Researcher: The target is the YgjP-like metallopeptidase domain-containing protein from Candidatus Saganbacteria bacterium CG08_land_8_20_14_0_20_45_16.

Target sequence: MFFGSHLNLLPCGGEHYSSYFKTPLLRMTRKQAKQLIPQRVEHYAKLYNINYNKIKITSAKKRWGSCSARGNLNFSWRLVLTPPEIIDYVVIHELCHVVHHNHSKRFWALVAQICPNYKACRKWLRKSA

Starting minibinder: DAEEELEFVRRMLKRQLRMYDEAPEPLLPNEEREVARKQSYLVRAEADLVEVRAEKRRRRGAQ

A model of the two together, with the target as the first chain:
């Protein structure tokens, strides 16, 4: 019997085999989101001395990000597919909610300080699905 | 649903590639690399969609 040089290196389980070949791009994209988004959060959090609690990357379809009252930040993995300036805007927006829990004048003043182009970013996001 | 997620990825890649294509100035070297990377991902997304749709057809046929 001949095995070839790499015979039996692959899993024999059918379900595992099937899963391995599905959606490699989606796995890569989620990995990028889990690496990039926290890096951007840390960058702005350190720069502006904003103390968030924790970050979670979610599969949300209807919002790009959120901030709980406790400072728990959530971002959809879909955010990584937007332009870099949009990624940063959403990160900054949610970080500013750590400081100001509503969309008050003070909230928008802080957003504008960190992200002067925020109005263009909001416009871009309104046009995208 | 993998098909829905791949359609979102494909749509967003196409939108961003159009932004570069319509830019008024020549692309910077880092932007050229981004375009090449996004084009590669778009090819992959379209191939994955073909496979996911074929898998869905196989499941319906097996019932």
């Amino acid at each position: 019997m001949f095995f070839g040089s790499h015979l039996n290196l692959l899993p024999c389980g059918g379900e595992h085999y099937s899963s391995y070949f599905k959606t490699p791009l989606l796995r890569m994209t989620r990995k990028q989101a889990k690496q990039l988004i926290p890096q951007r959060v840390e960058h702005y959090a350190k720069l502006y001395n904003i103390n968030y609690n924790k970050i979670k990357i979610t599969s949300a379809k209807k919002r790009w990000g959120s901030c709980s009252a406790r400072g728990n930040l959530n971002f959809s993995w879909r955010l990584v597919l937007t332009p870099p300036e949009i990624i940063d805007y959403v990160v900054i927006h949610e970080l500013c909610h750590v400081v100001h829990h509503n969309h008050s004048k003070r909230f928008w003043a802080l957003v504008a300080q960190i992200c002067p182009n925020y109005k263009a970013c909001r416009k871009w996001l309104r046009k995208s699905a | 649903d993998a098909e829905e997620e791949l359609e979102f990825v494909r749509r967003m890649l196409k939108r961003q590639l159009r932004m570069y294509d319509e830019a008024p100035e020549p692309l910077l070297p880092n932007e050229e690399r981004e375009v090449a990377r996004k084009q590669s991902y778009l090819v992959r997304a379209e191939a994955d969609l073909v496979e996911v749709r074929a898998e869905k057809r196989r499941r319906r046929g097996a019932q």

Modeller: All structures and binding outcomes here are computational estimates, and none has been measured.

Researcher: What does R11->F in the binder's first helix do?

Modeller: Predicted affinity rises, and this mutant becomes the running best. R11 only grazes target A129, and phenylalanine finds no lasting partner, so the local contacts don't explain the gain. Elsewhere, binder D48 picks up a hydrogen bond to target T23, which may contribute.

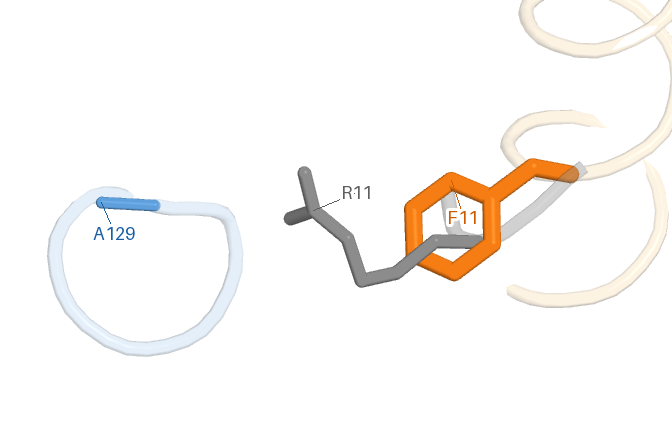
R11->F is shown near target A129, with the old side chain gray, the new one orange and target residues blue. Here and below, any dashes link polar atoms that lie close in one sampled model; some don't hold up in repeat predictions, and the text doesn't count them.

Researcher: What about E4->S + L6->H + Y41->R + Q63->M?

Modeller: That scores far below the running best, with no reliable placement on the target. Before the change, binder E4 forms a salt bridge with target R78, L6 rests on target L26, and Y41 lies against target L25 and M28. Binder Q63 has no stable contact. Putting polar or charged groups against those hydrophobic side chains is plausibly costly, but no mutation is isolated.

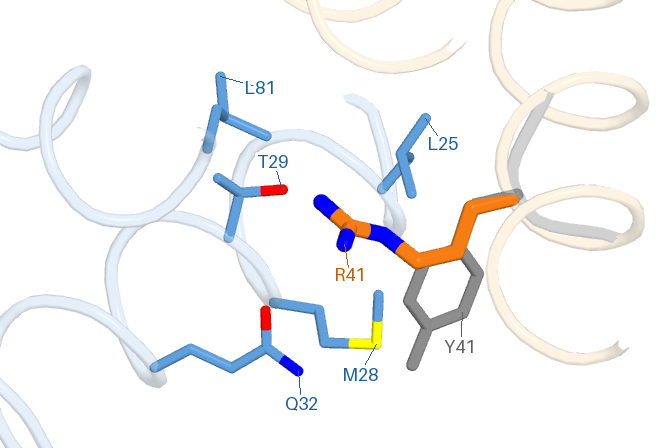
Y41->R is overlaid on the earlier pose beside target L25, M28, T29, Q32 and L81.

Researcher: How does D1->T + R15->L + D48->N + E55->V fare?

Modeller: Predicted affinity falls sharply, and the binder's position becomes uncertain. In the running best, R15 lies along target W124, K127 and S128, hydrogen bonding to S128 and the W124 backbone. A leucine side chain cannot make those bonds. The other mutations could matter too, since binder D48 bonds to target T23, E55 leans on target Y17, and D1 brushes target S18.

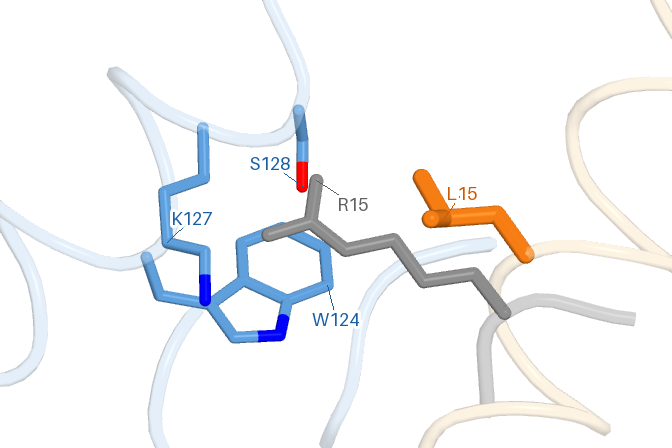
R15->L is shown with target W124, K127 and S128.

Researcher: And D1->V alone?

Modeller: It comes out behind in the prediction. Aspartate at the binder's N-terminus only skims target S18, and valine makes no persistent contact. So faint an interaction does little to explain the drop.

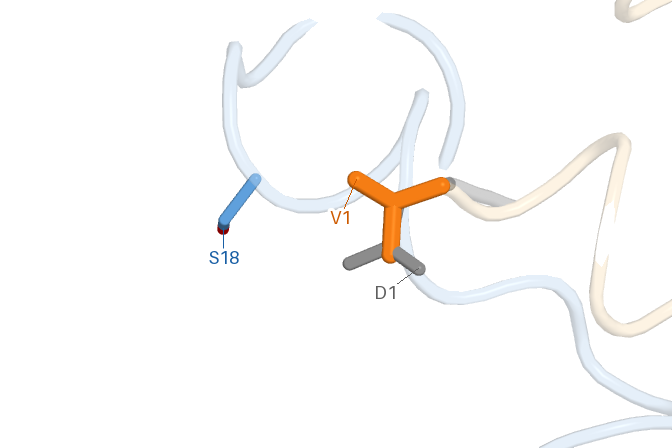
D1->V is shown near target S18.

Researcher: What happens with Q16->N in the first helix?

Modeller: It is predicted to weaken binding greatly. Glutamine hydrogen bonds to the backbone of target L81 while nestling against target T82 and P83. Asparagine keeps the bond but loses the packing. Being a methylene shorter, it apparently cannot do both in this version of the binder.

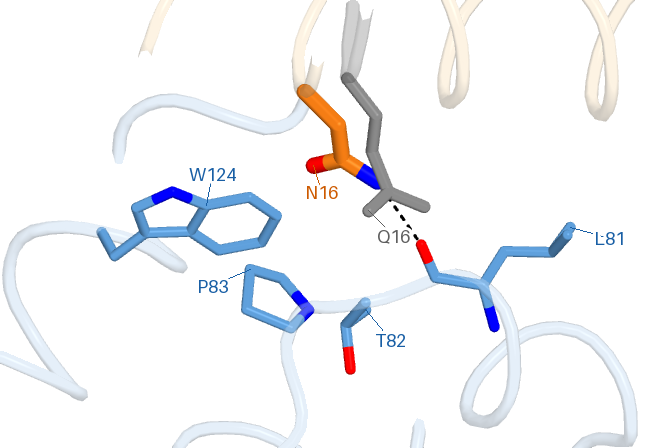
Q16->N is shown with target L81, T82, P83 and W124.

Researcher: Take D1->Y + M19->F + R44->Y + D48->K.

Modeller: The set is predicted to be strongly deleterious, and no trustworthy pose emerges. Beyond the marginal D1, it replaces binder M19, which sits on target P83 and W124, R44 on target L25, and D48 at target T23. Rigid rings may fit poorly where flexible chains lay, and lysine cannot accept a hydrogen bond as aspartate can, but these effects can't be separated.

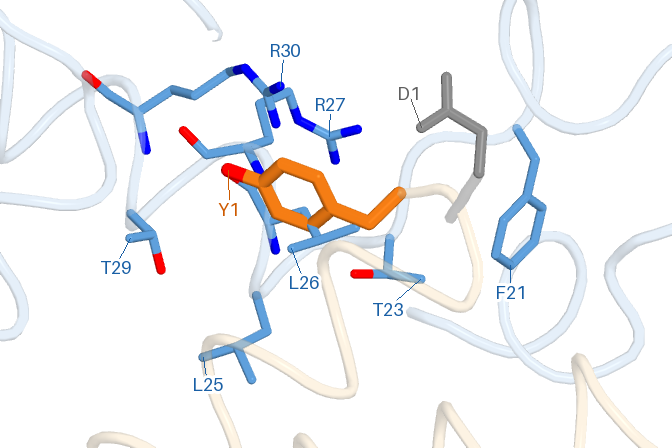
D1->Y is overlaid on the earlier pose, with target residues including F21, T23, L26 and R30.

Researcher: What does E4->D + Y41->R + K56->E + Q63->M give?

Modeller: It comes out far behind in the prediction, without a dependable pose. It shortens binder E4, the partner of target R78, and reverses the charge of binder K56, which rests on target Y17. Both mutants carrying Y41->R fare badly, suggesting that arginine suits the surface around target L25 and M28 poorly. However, both also alter binder E4 and Q63.

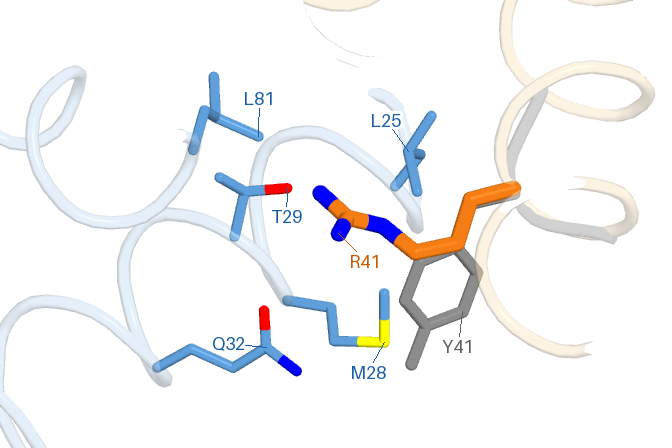
Y41->R is superimposed on the earlier pose among target L25, M28, T29, Q32 and L81.

Researcher: And V9->A, in the first helix?

Modeller: Predicted affinity falls steeply. Valine fits against target W77 and L81, whereas the alanine mutant has no well-defined placement. Since this mutation stands alone, it suggests that the branched side chain fills a hydrophobic space that alanine is too small to occupy.

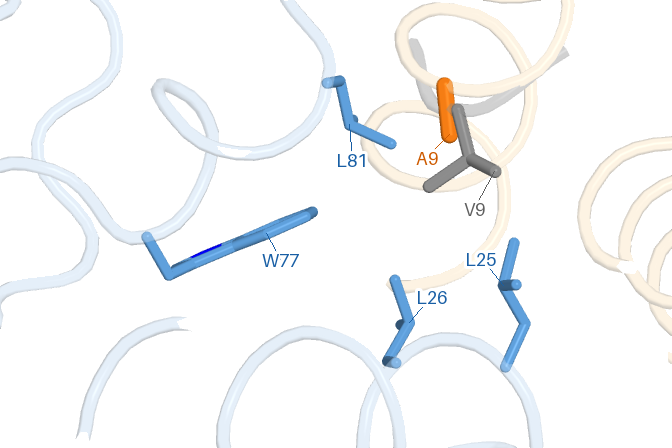
V9->A is shown with target L25, L26, W77 and L81.

Researcher: What about F11->R + E34->S + R37->L + Y41->W?

Modeller: This scores above the running best and replaces it. In the second helix, tyrosine at binder position 41 reaches target L25 and M28, while tryptophan spreads across target L25, T29, Q32, V80 and L81. Binder S34 meets target P84, where E34 had no regular partner. Binder L37 only grazes target Q32, as arginine did, and the restored R11 holds no contact.

The pose also shifts. Binder E5 gains a salt bridge to target R78, L6 reaches target L25, and M12 trades target T82 for W64. Binder F8 leaves target W64, and R15 loses its bond to target S128. The broader ring of tryptophan is a plausible contributor, though the gain belongs to the whole set.

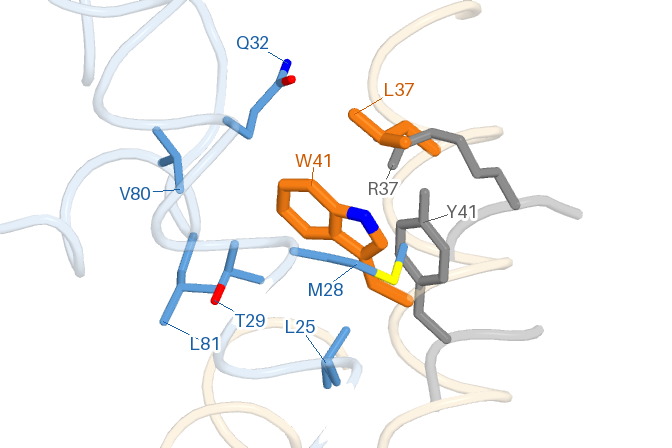
Y41->W and R37->L are shown with target L25, M28, T29, Q32, V80 and L81.

Researcher: How does E5->D compare?

Modeller: It is predicted to be neutral, so E5 stays. Glutamate, early in the first helix, touches target L26 and pairs with target R78. Aspartate keeps both and adds target W77 and a salt bridge to target R30. Binder E4 also pairs with target K61, while L6 loses target L25. The added salt bridges may bring little because charged groups must shed water to form them.

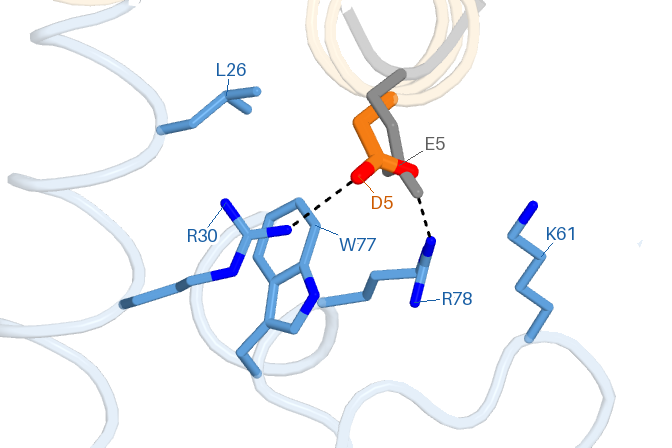
E5->D is shown with target L26, R30, K61, W77 and R78.

Researcher: And R44->Q in the second helix?

Modeller: Predicted affinity is essentially unchanged, and the running best stands. Arginine lies against target L25, and glutamine touches both L25 and neighbouring P24. Binder V9 also reaches target L25. The positive charge seems dispensable here.

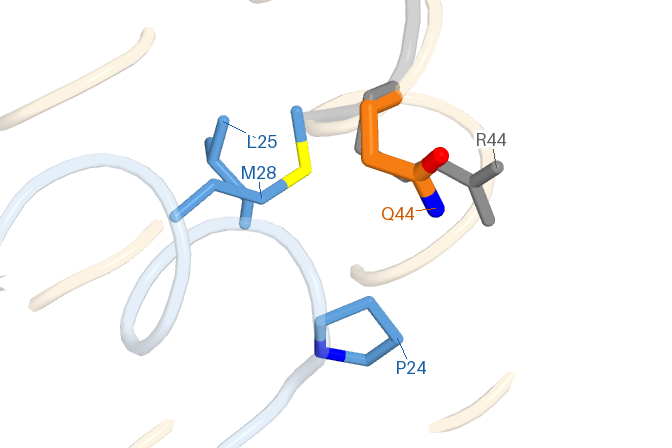
R44->Q is shown with target P24, L25 and M28.

Researcher: What comes of R15->K + Q16->N + E31->Q + R44->Q?

Modeller: Together they are predicted to strengthen binding, and all are carried forward. Binder E31 sat near the like charge of target E85. Neutral glutamine hydrogen bonds to E85 and rests against it, plausibly relieving repulsion. Binder K15 keeps arginine's contacts with target W124 and K127, adds a bond to the K127 backbone, and extends along target S128 and A129.

Binder N16 now bonds to the backbones of target L81 and T82 while retaining the packing on T82 and P83. Q16->N alone was strongly unfavorable earlier, so its effect appears to depend on the surrounding design. Binder Q44 adds target M28, L13 meets target L81, M19 gains target W124, and K38 moves its backbone hydrogen bond from target T82 to V80. No single mutation can take the credit.

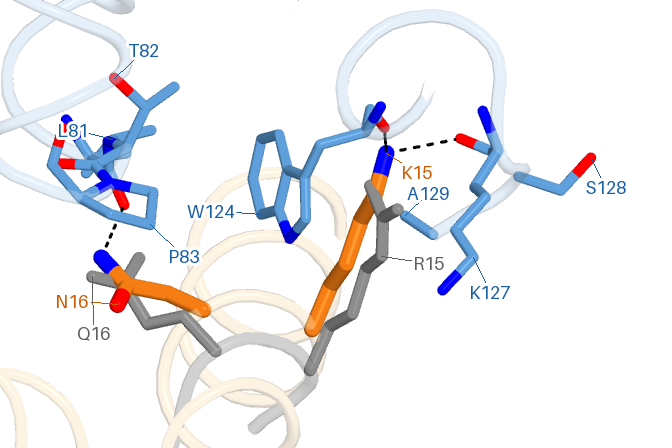
R15->K and Q16->N are shown with target L81, T82, P83, W124, K127, S128 and A129.

Researcher: How about L6->I + F8->L + M19->I + D48->E?

Modeller: That mutant scores below the running best. Binder I6 keeps target L25 but loses L26. Binder L8 merely brushes target R78, where phenylalanine covered R78 and L81, and I19 keeps target W124 but loses P83. Binder M12 and K15 also let go of target W124. Since binder E48 preserves the hydrogen bonds to target T23 and the L25 backbone, thinner packing along the first helix seems the likelier cause.

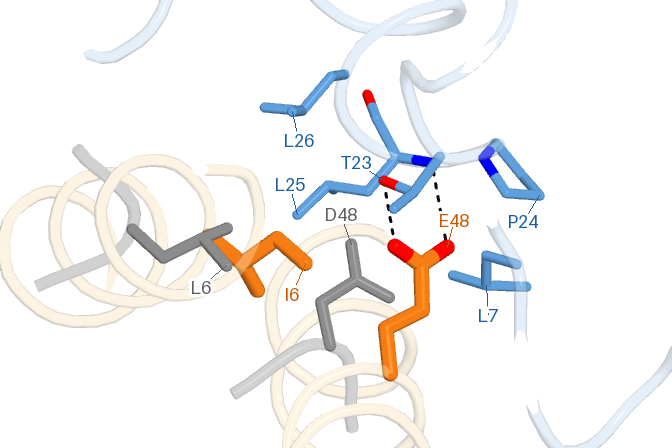
D48->E and L6->I are shown with target L7, T23, P24, L25 and L26.

Researcher: What does L13->W + W41->M + Q44->N + D48->N do?

Modeller: Predicted affinity falls a long way, and the pose moves. Methionine at binder position 41 holds none of tryptophan's contacts, and N48 only skims target T23 and L25, where aspartate made hydrogen bonds. Binder W13 still meets target L81, and N44 keeps target L25 but not M28. Binder N16 also loses target T82. A loosened second helix could account for much of this.

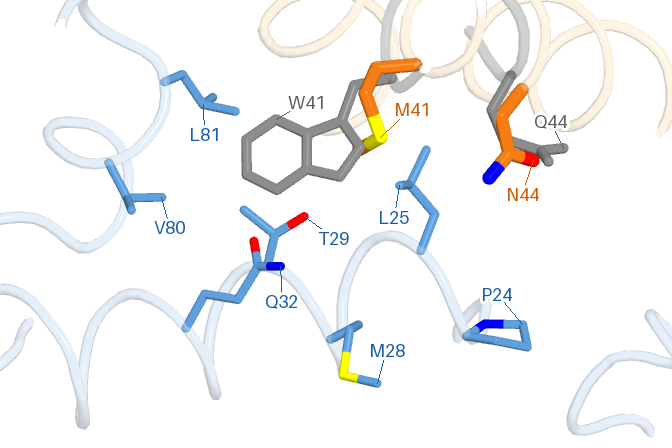
W41->M and Q44->N are shown with target P24, L25, M28, T29, Q32, V80 and L81.

Researcher: And L13->R by itself?

Modeller: It is predicted to be highly deleterious. Leucine in the first helix sits against target L81, which arginine scarcely reaches. The binder shifts, and its E5 loses target R78, L6 loses target L25, and M12 swaps target W64 for T82. Binder E4 and F8 take up target R78 and W64 respectively, evidently without compensating. A charge beside this hydrophobic patch probably disturbs how the helix seats.

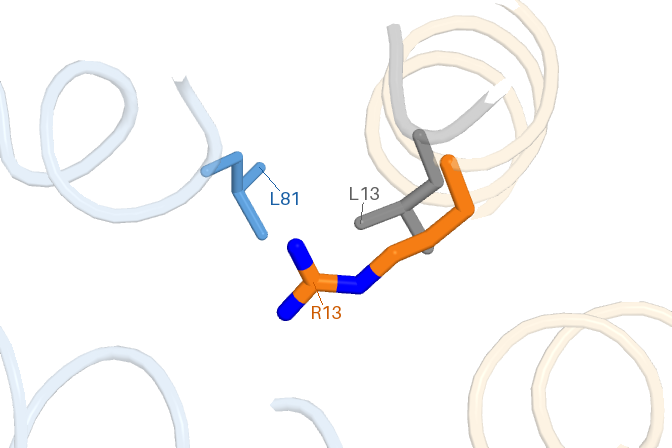
L13->R is shown beside target L81.

Researcher: What does E5->D do in the present running best?

Modeller: It comes out level in the prediction and is not kept. Either acid touches target L26 and forms a salt bridge with target R78. Binder E4 gains target K61, while N16 loses its bond to target T82 and Q31 its packing on target E85. In both backgrounds, either chain length seems to serve.

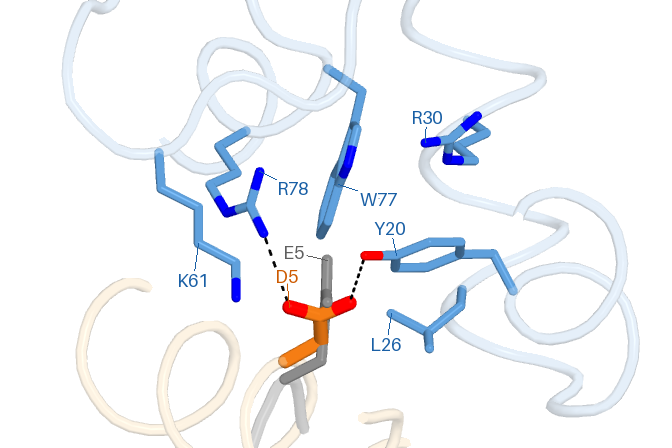
E5->D is shown with target Y20, L26, R30, K61, W77 and R78.

Researcher: And W41->D?

Modeller: It scores far below the running best. Tryptophan spans target L25, T29, Q32, V80 and L81, and aspartate retains only L25. Binder L6, N16 and Q31 lose some packing too. This single mutation supports the idea that the patch favors a broad, mostly nonpolar side chain, though lost size and added charge could both contribute.

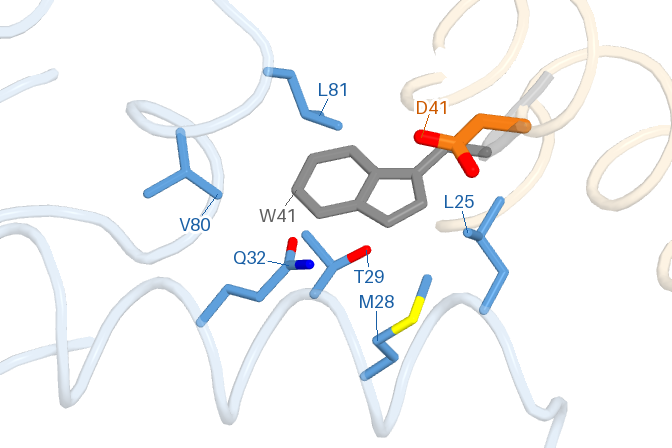
W41->D is shown with target L25, M28, T29, Q32, V80 and L81.

Researcher: Which design is best overall?

Modeller: It is the one carrying R15->K + Q16->N + E31->Q + E34->S + R37->L + Y41->W + R44->Q, with position 11 back to arginine. It comes out far ahead of the start in the prediction, with a confidently modelled interface.

Final sequence: DAEEELEFVRRMLKKNLRMYDEAPEPLLPNQERSVALKQSWLVQAEADLVEVRAEKRRRRGAQ

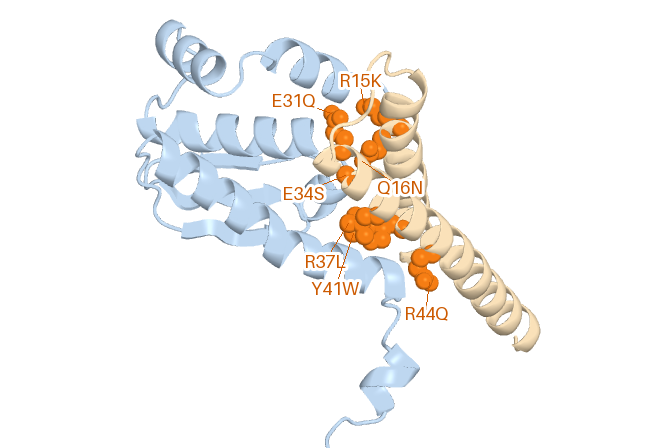
The whole final complex is shown with the target pale blue, the binder pale orange and side chains that differ from the start as orange spheres.

Researcher: What does this target want from a binder?

Modeller: The predictions favor hydrophobic coverage of target L25, L26, W77 and L81. Single mutations argue most clearly for a branched nonpolar side chain at binder V9, an aliphatic one at L13 and a large aromatic at W41. Binder L6, F8, M12 and M19 extend that surface toward target P83 and W124, though their individual contributions are untested.

Around it, the favored design offers hydrogen bond donors to the target backbone from K15, N16 and K38. It also places an acid at binder position 5 for target R78, a neutral amide at 31 for target E85, and an acid at 48 for target T23 and the L25 backbone. Binder position 44 accepts arginine or glutamine.

The predictions discourage shrinking binder V9, putting charge at 13 or 41, and thinning the first helix's packing. Extra salt bridges bring no clear predicted gain, and shortening the amide at binder position 16 appears acceptable only where its packing survives.